Target, a cysteine-rich CPCC domain-containing protein (possibly a single domain of it): MKYTCIICGYKTLDGRYDWDICPICFWEDDVLYDGQDSDSPANGGLNISQAQANFMIFGACCLKDRGSVRAPTSQDEKDPDWQPLAEALRLLEEET

Starting binder, a nanobody (VHH) of 112 residues: EVQLVESGGGLVQAGGSLRLSCVASGIDVRTNSIAWYRQPPGNERDWVATIVLGVKAYADSVKGRFTVSRDNAKNTLYLQMNSLEPEDTATYYCWDNNNAIWGQGTLVTVSS

Folding the sequences together gives this model.
Amino acid sequence: MKYTCIICGYKTLDGRYDWDICPICFWEDDVLYDGQDSDSPANGGLNISQAQANFMIFGACCLKDRGSVRAPTSQDEKDPDWQPLAEALRLLEEET
Amino acid sequence: EVQLVESGGGLVQAGGSLRLSCVASGIDVRTNSIAWYRQPPGNERDWVATIVLGVKAYADSVKGRFTVSRDNAKNTLYLQMNSLEPEDTATYYCWDNNNAIWGQGTLVTVSS
Repeated sequence: MKYTCIICGYKTLDGRYDWDICPICFWEDDVLYDGQDSDSPANGGLNISQAQANFMIFGACCLKDRGSVRAPTSQDEKDPDWQPLAEALRLLEEET
Repeated sequence: EVQLVESGGGLVQAGGSLRLSCVASGIDVRTNSIAWYRQPPGNERDWVATIVLGVKAYADSVKGRFTVSRDNAKNTLYLQMNSLEPEDTATYYCWDNNNAIWGQGTLVTVSS
């Protein structure tokens, strides 16, 4: 059974909150997620919302990890109940 | 039903230009995160460019040569590819991140 990665929404993890690394977006899963934003020490203090926005932009949770990720395929299952945080969408509207 | 249909691929000489189109159905290109990926022969799909809301982003290998854009009235995305190199040879796909849907792809071949 695979668990949903909170950053990309794909069911890629063998467990939750055990520092497993998502192969699609390269998120290290060190956050006890309850649907609210928080920062991740294992990912350099990156917020869940910023990581979600990053994935939506360049396909990785963090720019430095672009070379380590893989694109999702038709064999990857996206969780139909997963959605990004509202803050992630707000960050995409704030172009600098 | 969500569909993405790519077109505009073909054979082009190195240094040439092509414009790819991705026509979307069942979604709104103004709000979805839609990206271009490419799959070189015998390789995995690589990210090329994304447009989402007000953000445009590009892979380092295509910066300055490729431009992503959209036409909201036609619900269509474009990839303008200039200064093409043989290494740009690939099948190009558009991908809707919001629905996890791929298009069928359009083949681009760049000859020397």

The site on the target comprises the helical residues F55, M56, I57, F58, R66, L89, L91, L92 and E93, and the loop residues Y10, G59, A71, P72, T73, S74, K78, E94 and E95. Numbering is sequential along each chain and follows no antibody scheme. Below, residues belong to the binder unless assigned to the target. All structures and effects on binding are computed, not measured. Each step mutates the reference, meaning the best design so far. At first this is the starting nanobody, which cannot be placed on the target with confidence.

Step 1 introduces A57->M in CDR2 and gives a poorer predicted binder. Methionine offers a longer, flexible hydrophobic side chain, but neither version has a reliable pose, so contacts cannot explain the result. The starting design remains the reference.

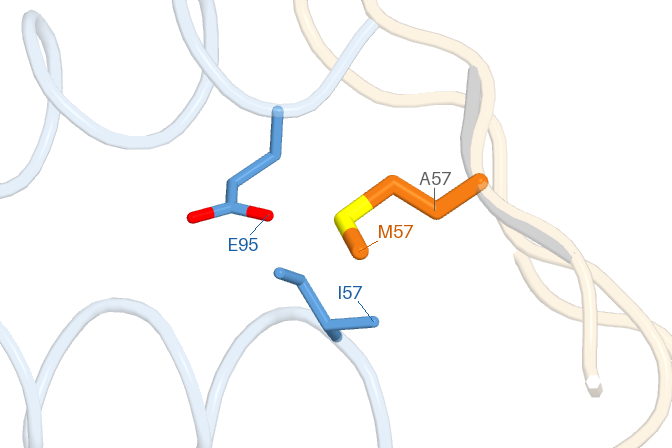
A57->M near target I57 and E95, with the old binder laid onto the new pose (old side chain gray, new side chain orange, target residues blue). Only one of the repeated predictions is pictured each time, with dashes for its possible hydrogen bonds; some don't hold up in repeat predictions, and the text doesn't count them.

Step 2, V52->E/A57->Y/N97->S/N98->Q, is predicted to be deleterious. CDR2 gains a negative charge and an aromatic ring, while two asparagines in CDR3 give way to other polar residues. The binding mode is still unresolved, and no single mutation can be blamed. None is kept.

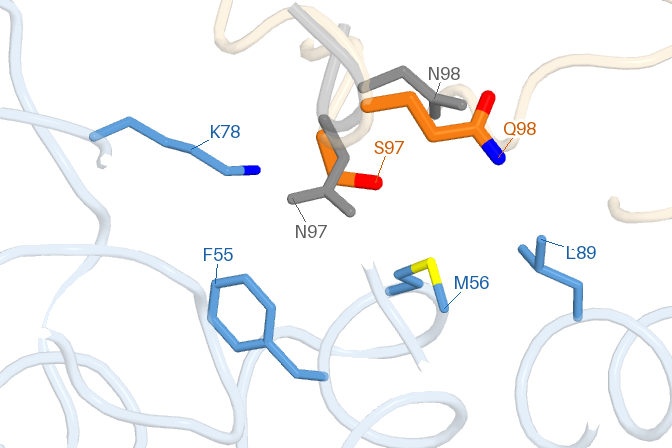
N97->S and N98->Q with target F55, M56, K78 and L89.

Step 3 makes L53->Y in CDR2, and the predicted effect is positive. The nanobody now takes up a defined position, with Y53 lying against target L92 and E93. A broad ring can cover both a leucine and the aliphatic stem of a glutamate, which may help settle the loop on this helix. This design becomes the reference.

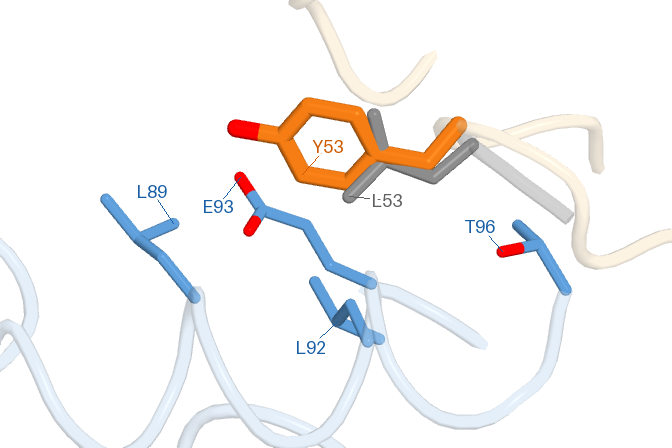
L53->Y with target L89, L92, E93 and T96.

In step 4, G54->N/A57->E/N97->S/N98->Y yields a poorer predicted binder. In the reference, N97 makes a backbone hydrogen bond to target K78, while G54, A57 and N98 only graze target T96, I57 and K78, respectively. The variant has no dependable pose and is dropped. A carboxylate next to the hydrophobic target I57 could be costly, but the changes in CDR3 may matter as much.

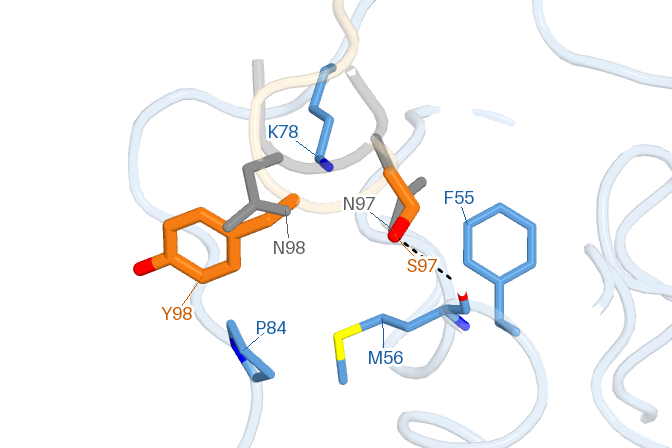
N97->S and N98->Y with target F55, M56, K78 and P84.

Step 5 tests N97->R alone, which is predicted to be strongly deleterious. A small amide in CDR3 becomes a long cationic side chain, and the arrangement that included the hydrogen bond to target K78 is no longer modelled with confidence. Arginine appears hard to accommodate in this background, and the reference is unchanged.

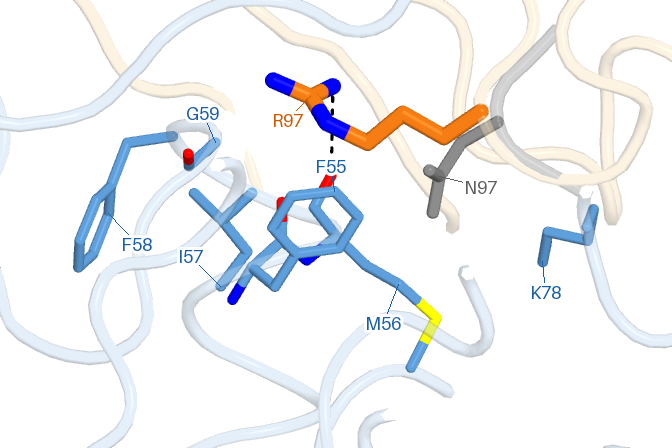
N97->R with target F55 through G59 and K78.

Step 6 combines G54->K/N97->R, with a negative predicted effect. The glycine that brushed target T96 becomes a lysine, so CDR2 and CDR3 each gain a positive charge. The setback is smaller than with arginine alone, suggesting that lysine compensates in part, though the pose is too uncertain to show how. The pair is discarded.

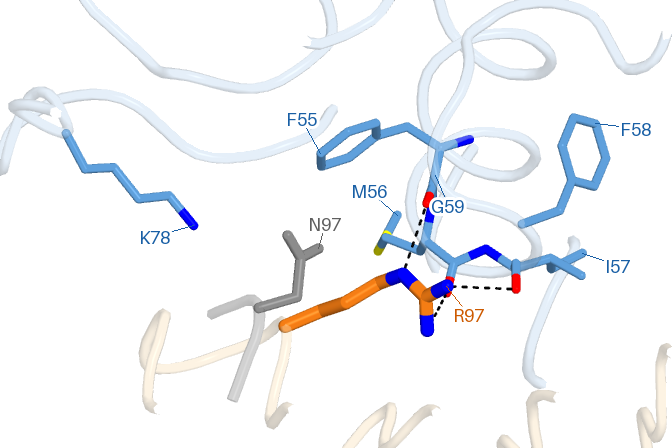
The N97->R mutation of this pair, with target F55 through G59 and K78.

Step 7, Y53->F/G54->N, produces a better predicted binder. F53 rests on target L92 and E93 as the tyrosine did, so the hydroxyl seems dispensable. N54 sits against target T96, which glycine hardly reached. The fuller contact may explain the gain, but the two mutations are not tested separately. Both pass into the reference.

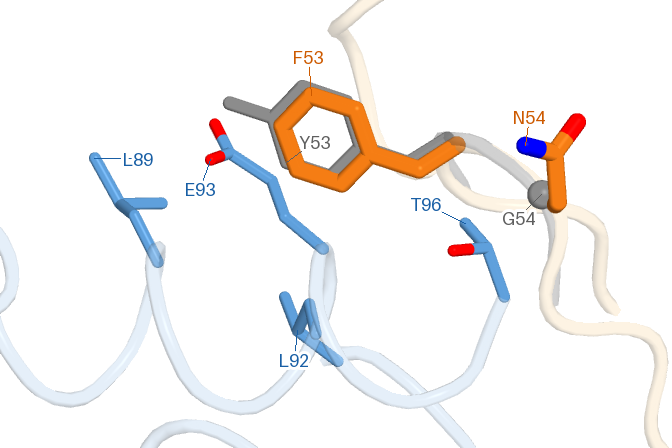
Y53->F and G54->N with target L89, L92, E93 and T96.

Step 8 applies I34->M/F53->L/N54->K/N97->R and is predicted to be beneficial. Position 34 in CDR1 has no persistent target contact before or after, and L53 keeps the ring's contacts with target L92 and E93. Where N54 met target T96, K54 forms a backbone-to-backbone hydrogen bond with target L92 and lies along target E93 and E95, an acidic patch that should suit lysine. N97 touched target F55 and bonded to target K78; R97 instead hydrogen-bonds to the backbone of target F55, M56 and I57 and leans on target F55, M56 and F58. Arginine is well suited to donating hydrogen bonds to exposed carbonyls at the end of a helix.

Elsewhere, D46 gains a salt bridge to target R66, A100 reaches target P72, and V55 trades target E95 for target L92. S33 and Y37 lose their packing against target M56 and A71, respectively. Since N97->R was unfavorable in steps 5 and 6, even alongside K54, its value probably depends on context, here the residues at 34 or 53. All four mutations are carried forward.

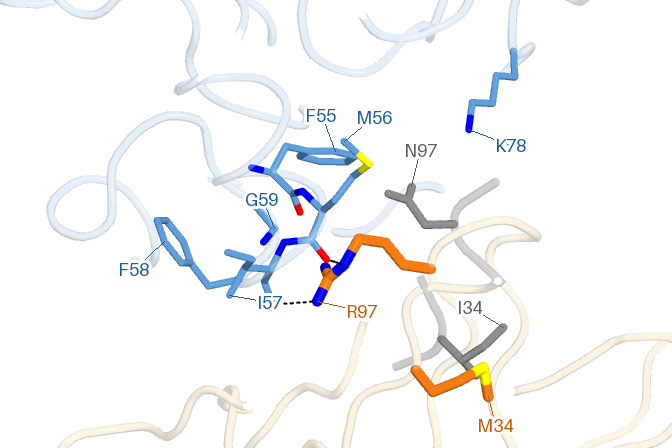
N97->R and I34->M with target F55 through G59 and K78.

For step 9, T50->F in CDR2, the predicted effect is strongly negative. T50 both hydrogen-bonds to the backbone of target I57 and nestles against that residue. Phenylalanine has no hydroxyl and is probably too bulky for so close an approach. The variant cannot be placed reliably, and T50 stays.

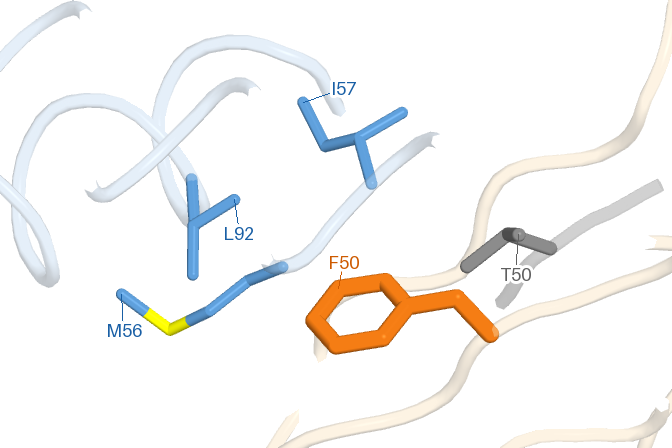
T50->F with target M56, I57 and L92.

Step 10, T50->V/L53->Y, gives a much poorer predicted binder. The contacts of T50 with target I57 and of L53 with target L92 and E93 give way to an undefined pose. Valine has nearly the shape of threonine but lacks its hydroxyl, and tyrosine at 53 was favorable in an earlier background. The lost hydrogen bond is therefore the likelier cause, though it is not isolated. Neither mutation is retained.

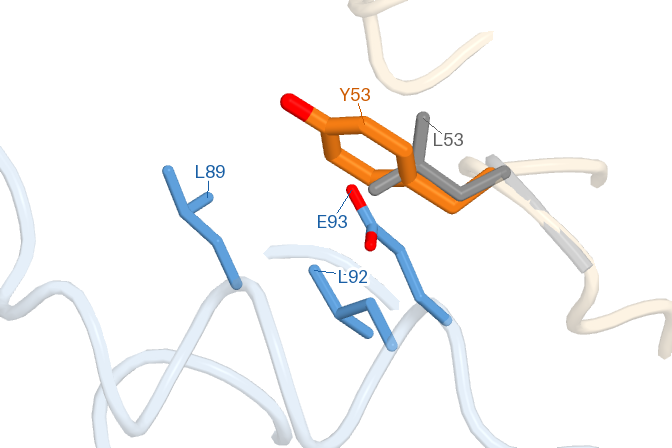
L53->Y with target L89, L92 and E93.

In step 11, T50->N/V52->I/L53->F/K54->I is predicted to be highly deleterious. These mutations alter the CDR2 residues that meet target I57, L92, E93 and E95, and no convincing complex remains. Asparagine may not reproduce the hydrogen-bond geometry of threonine, I52 adds bulk where valine met target L92, and I54 removes a positive charge beside the target's glutamates. Any of these could contribute, and the set is rejected.

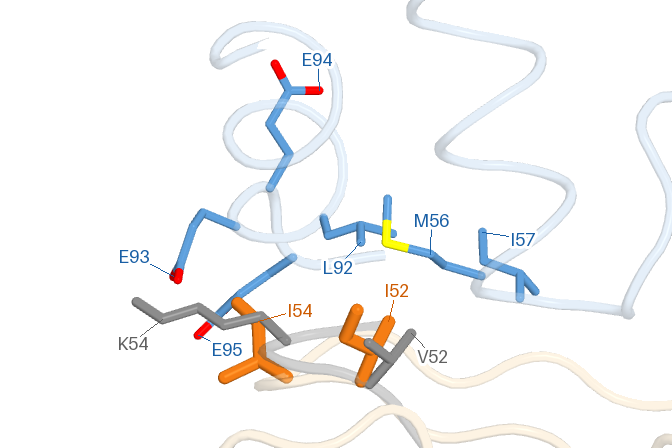
K54->I and V52->I, with the variant laid onto the earlier design's pose, near target M56, I57 and L92 through E95.

Step 12 introduces D28->T/T31->G/M34->I/R97->N, with a large negative predicted effect. The three CDR1 residues have no lasting contact with the target in the reference, whereas R97 bonds to the backbone of target F55, M56 and I57. Losing the reach of arginine is a plausible cause, but so is a change in the shape of CDR1. The variant's pose is uncertain, and the reference stands.

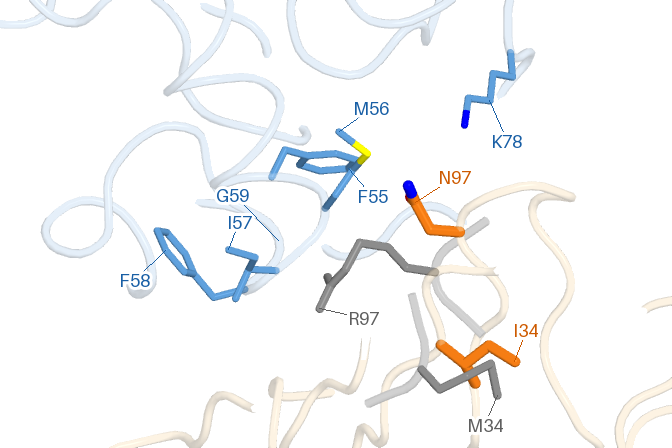
R97->N and M34->I with target F55 through G59 and K78.

Step 13, S33->G in CDR1, results in a far poorer predicted binder. S33 hydrogen-bonds to the backbone of target M56, while glycine makes no stable contact. Because this mutation stands alone, it points to the importance of one small polar side chain, although added loop flexibility may also play a part. S33 is kept.

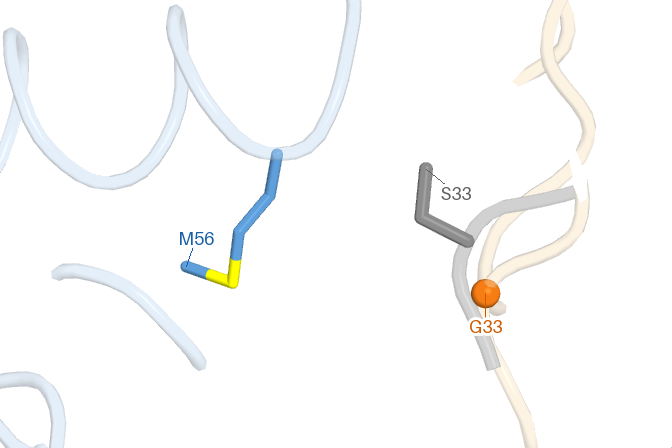
S33->G with target M56.

Step 14 makes T50->G/V52->I/K54->R/R97->S, which is predicted to be strongly deleterious. The changes at 52 and 54, beside target L92, conserve hydrophobicity and charge. Glycine and serine, however, remove the side chains through which T50 and R97 engage target F55 through F58. That double loss probably explains why the nanobody no longer finds a clear position, though the effects cannot be separated. The variant is set aside.

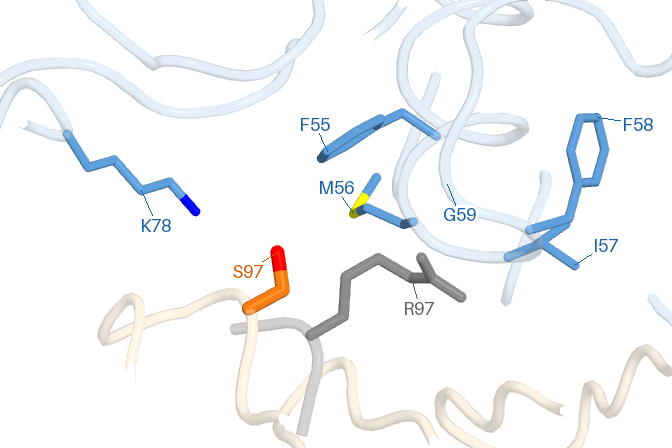
R97->S with target F55 through G59 and K78.

In step 15, Y58->E in CDR2 has a strongly negative predicted effect. Neither residue is in steady contact with the target, so the interface offers no direct explanation. The tyrosine may support the nanobody's own structure, and it stays in the reference.

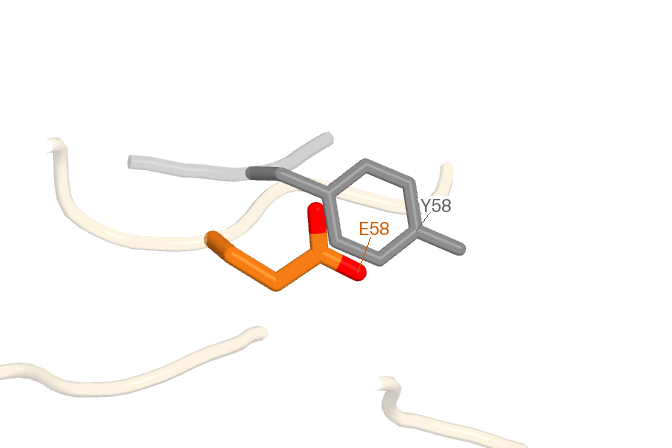
Y58->E, with no target residue close enough to be drawn.

Step 16, L53->M/R97->K, gives a much poorer predicted binder. Both mutations are conservative, yet the pose becomes unreliable. Methionine could in principle cover target L92 and E93 as leucine does, whereas lysine lacks the planar guanidinium group that lets arginine span neighboring backbone carbonyls. This suggests, without isolating it, that charge alone is not enough at 97. Both mutations are dropped.

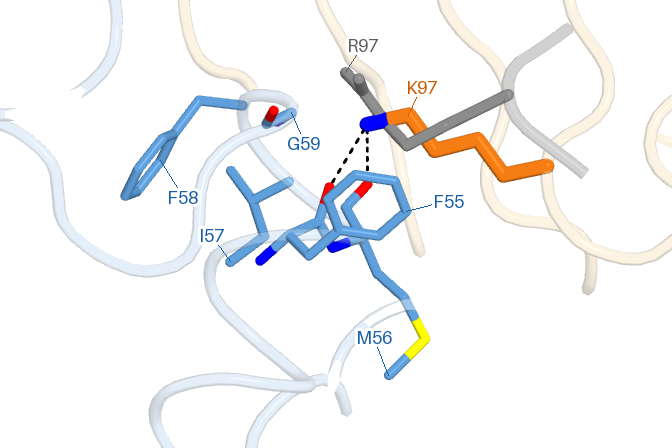
R97->K with target F55 through G59.

Step 17 makes W95->V in CDR3 and is predicted to be beneficial. W95 lay against target A71 and P72, while valine has no regular target contact. Around it, Y37 regains target A71, S33 again packs against target M56, and R97 adds a backbone hydrogen bond to target Y10. In exchange, D46 loses its salt bridge to target R66, and R97 gives up its hydrogen bond to target F55 and its packing against target M56. Removing the bulky indole may let neighboring residues seat better. The mutation is kept.

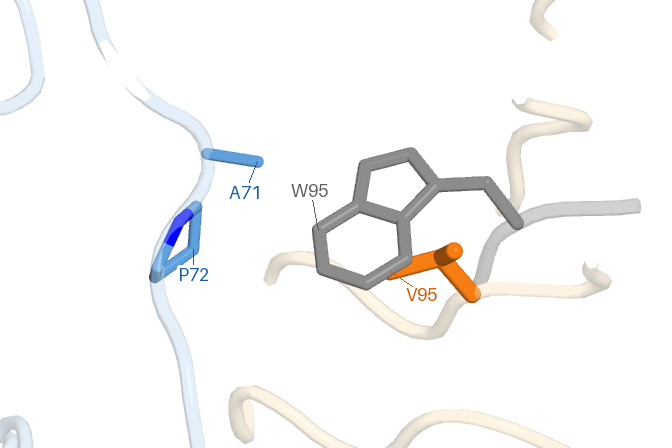
W95->V with target A71 and P72.

The best design overall is that of step 17: EVQLVESGGGLVQAGGSLRLSCVASGIDVRTNSMAWYRQPPGNERDWVATIVLKVKAYADSVKGRFTVSRDNAKNTLYLQMNSLEPEDTATYYCVDRNNAIWGQGTLVTVSS

It differs from the start by I34->M/G54->K/W95->V/N97->R, position 53 having returned to leucine. It is a far better predicted binder than the starting nanobody, and its interface is modelled with moderate confidence.

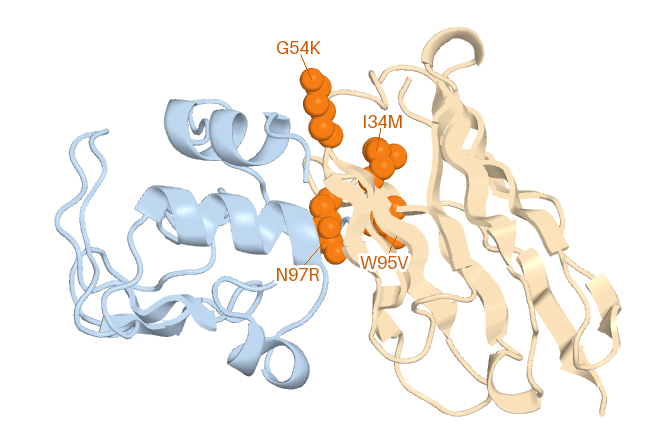
The whole final complex, with the target pale blue, the binder pale orange and the side chains that differ from the start as orange spheres.

The predictions favor a binder that offers hydrogen bonds to the target backbone at M56 and I57. This means small hydroxyl side chains at S33 and T50 and, in a compatible background, arginine at 97, which also lies against target F55 and G59. Around target L92 they favor hydrophobic cover from V52, L53 and V55, with K54 bonding through its backbone and lying beside target E93. Aromatic residues also serve at 53 in earlier backgrounds. N98 and A100 engage target Y10, and the framework aromatics complete the surface, W47 on target F58 and R66, and Y37 and W102 on target A71, although these aromatics are never varied.

The predictions also prefer valine to tryptophan at 95, even at the cost of direct contacts. They disfavor glycine at 33, glutamate in place of Y58, and every tested variant that replaces T50 or an established R97, including those with close analogues such as valine and lysine.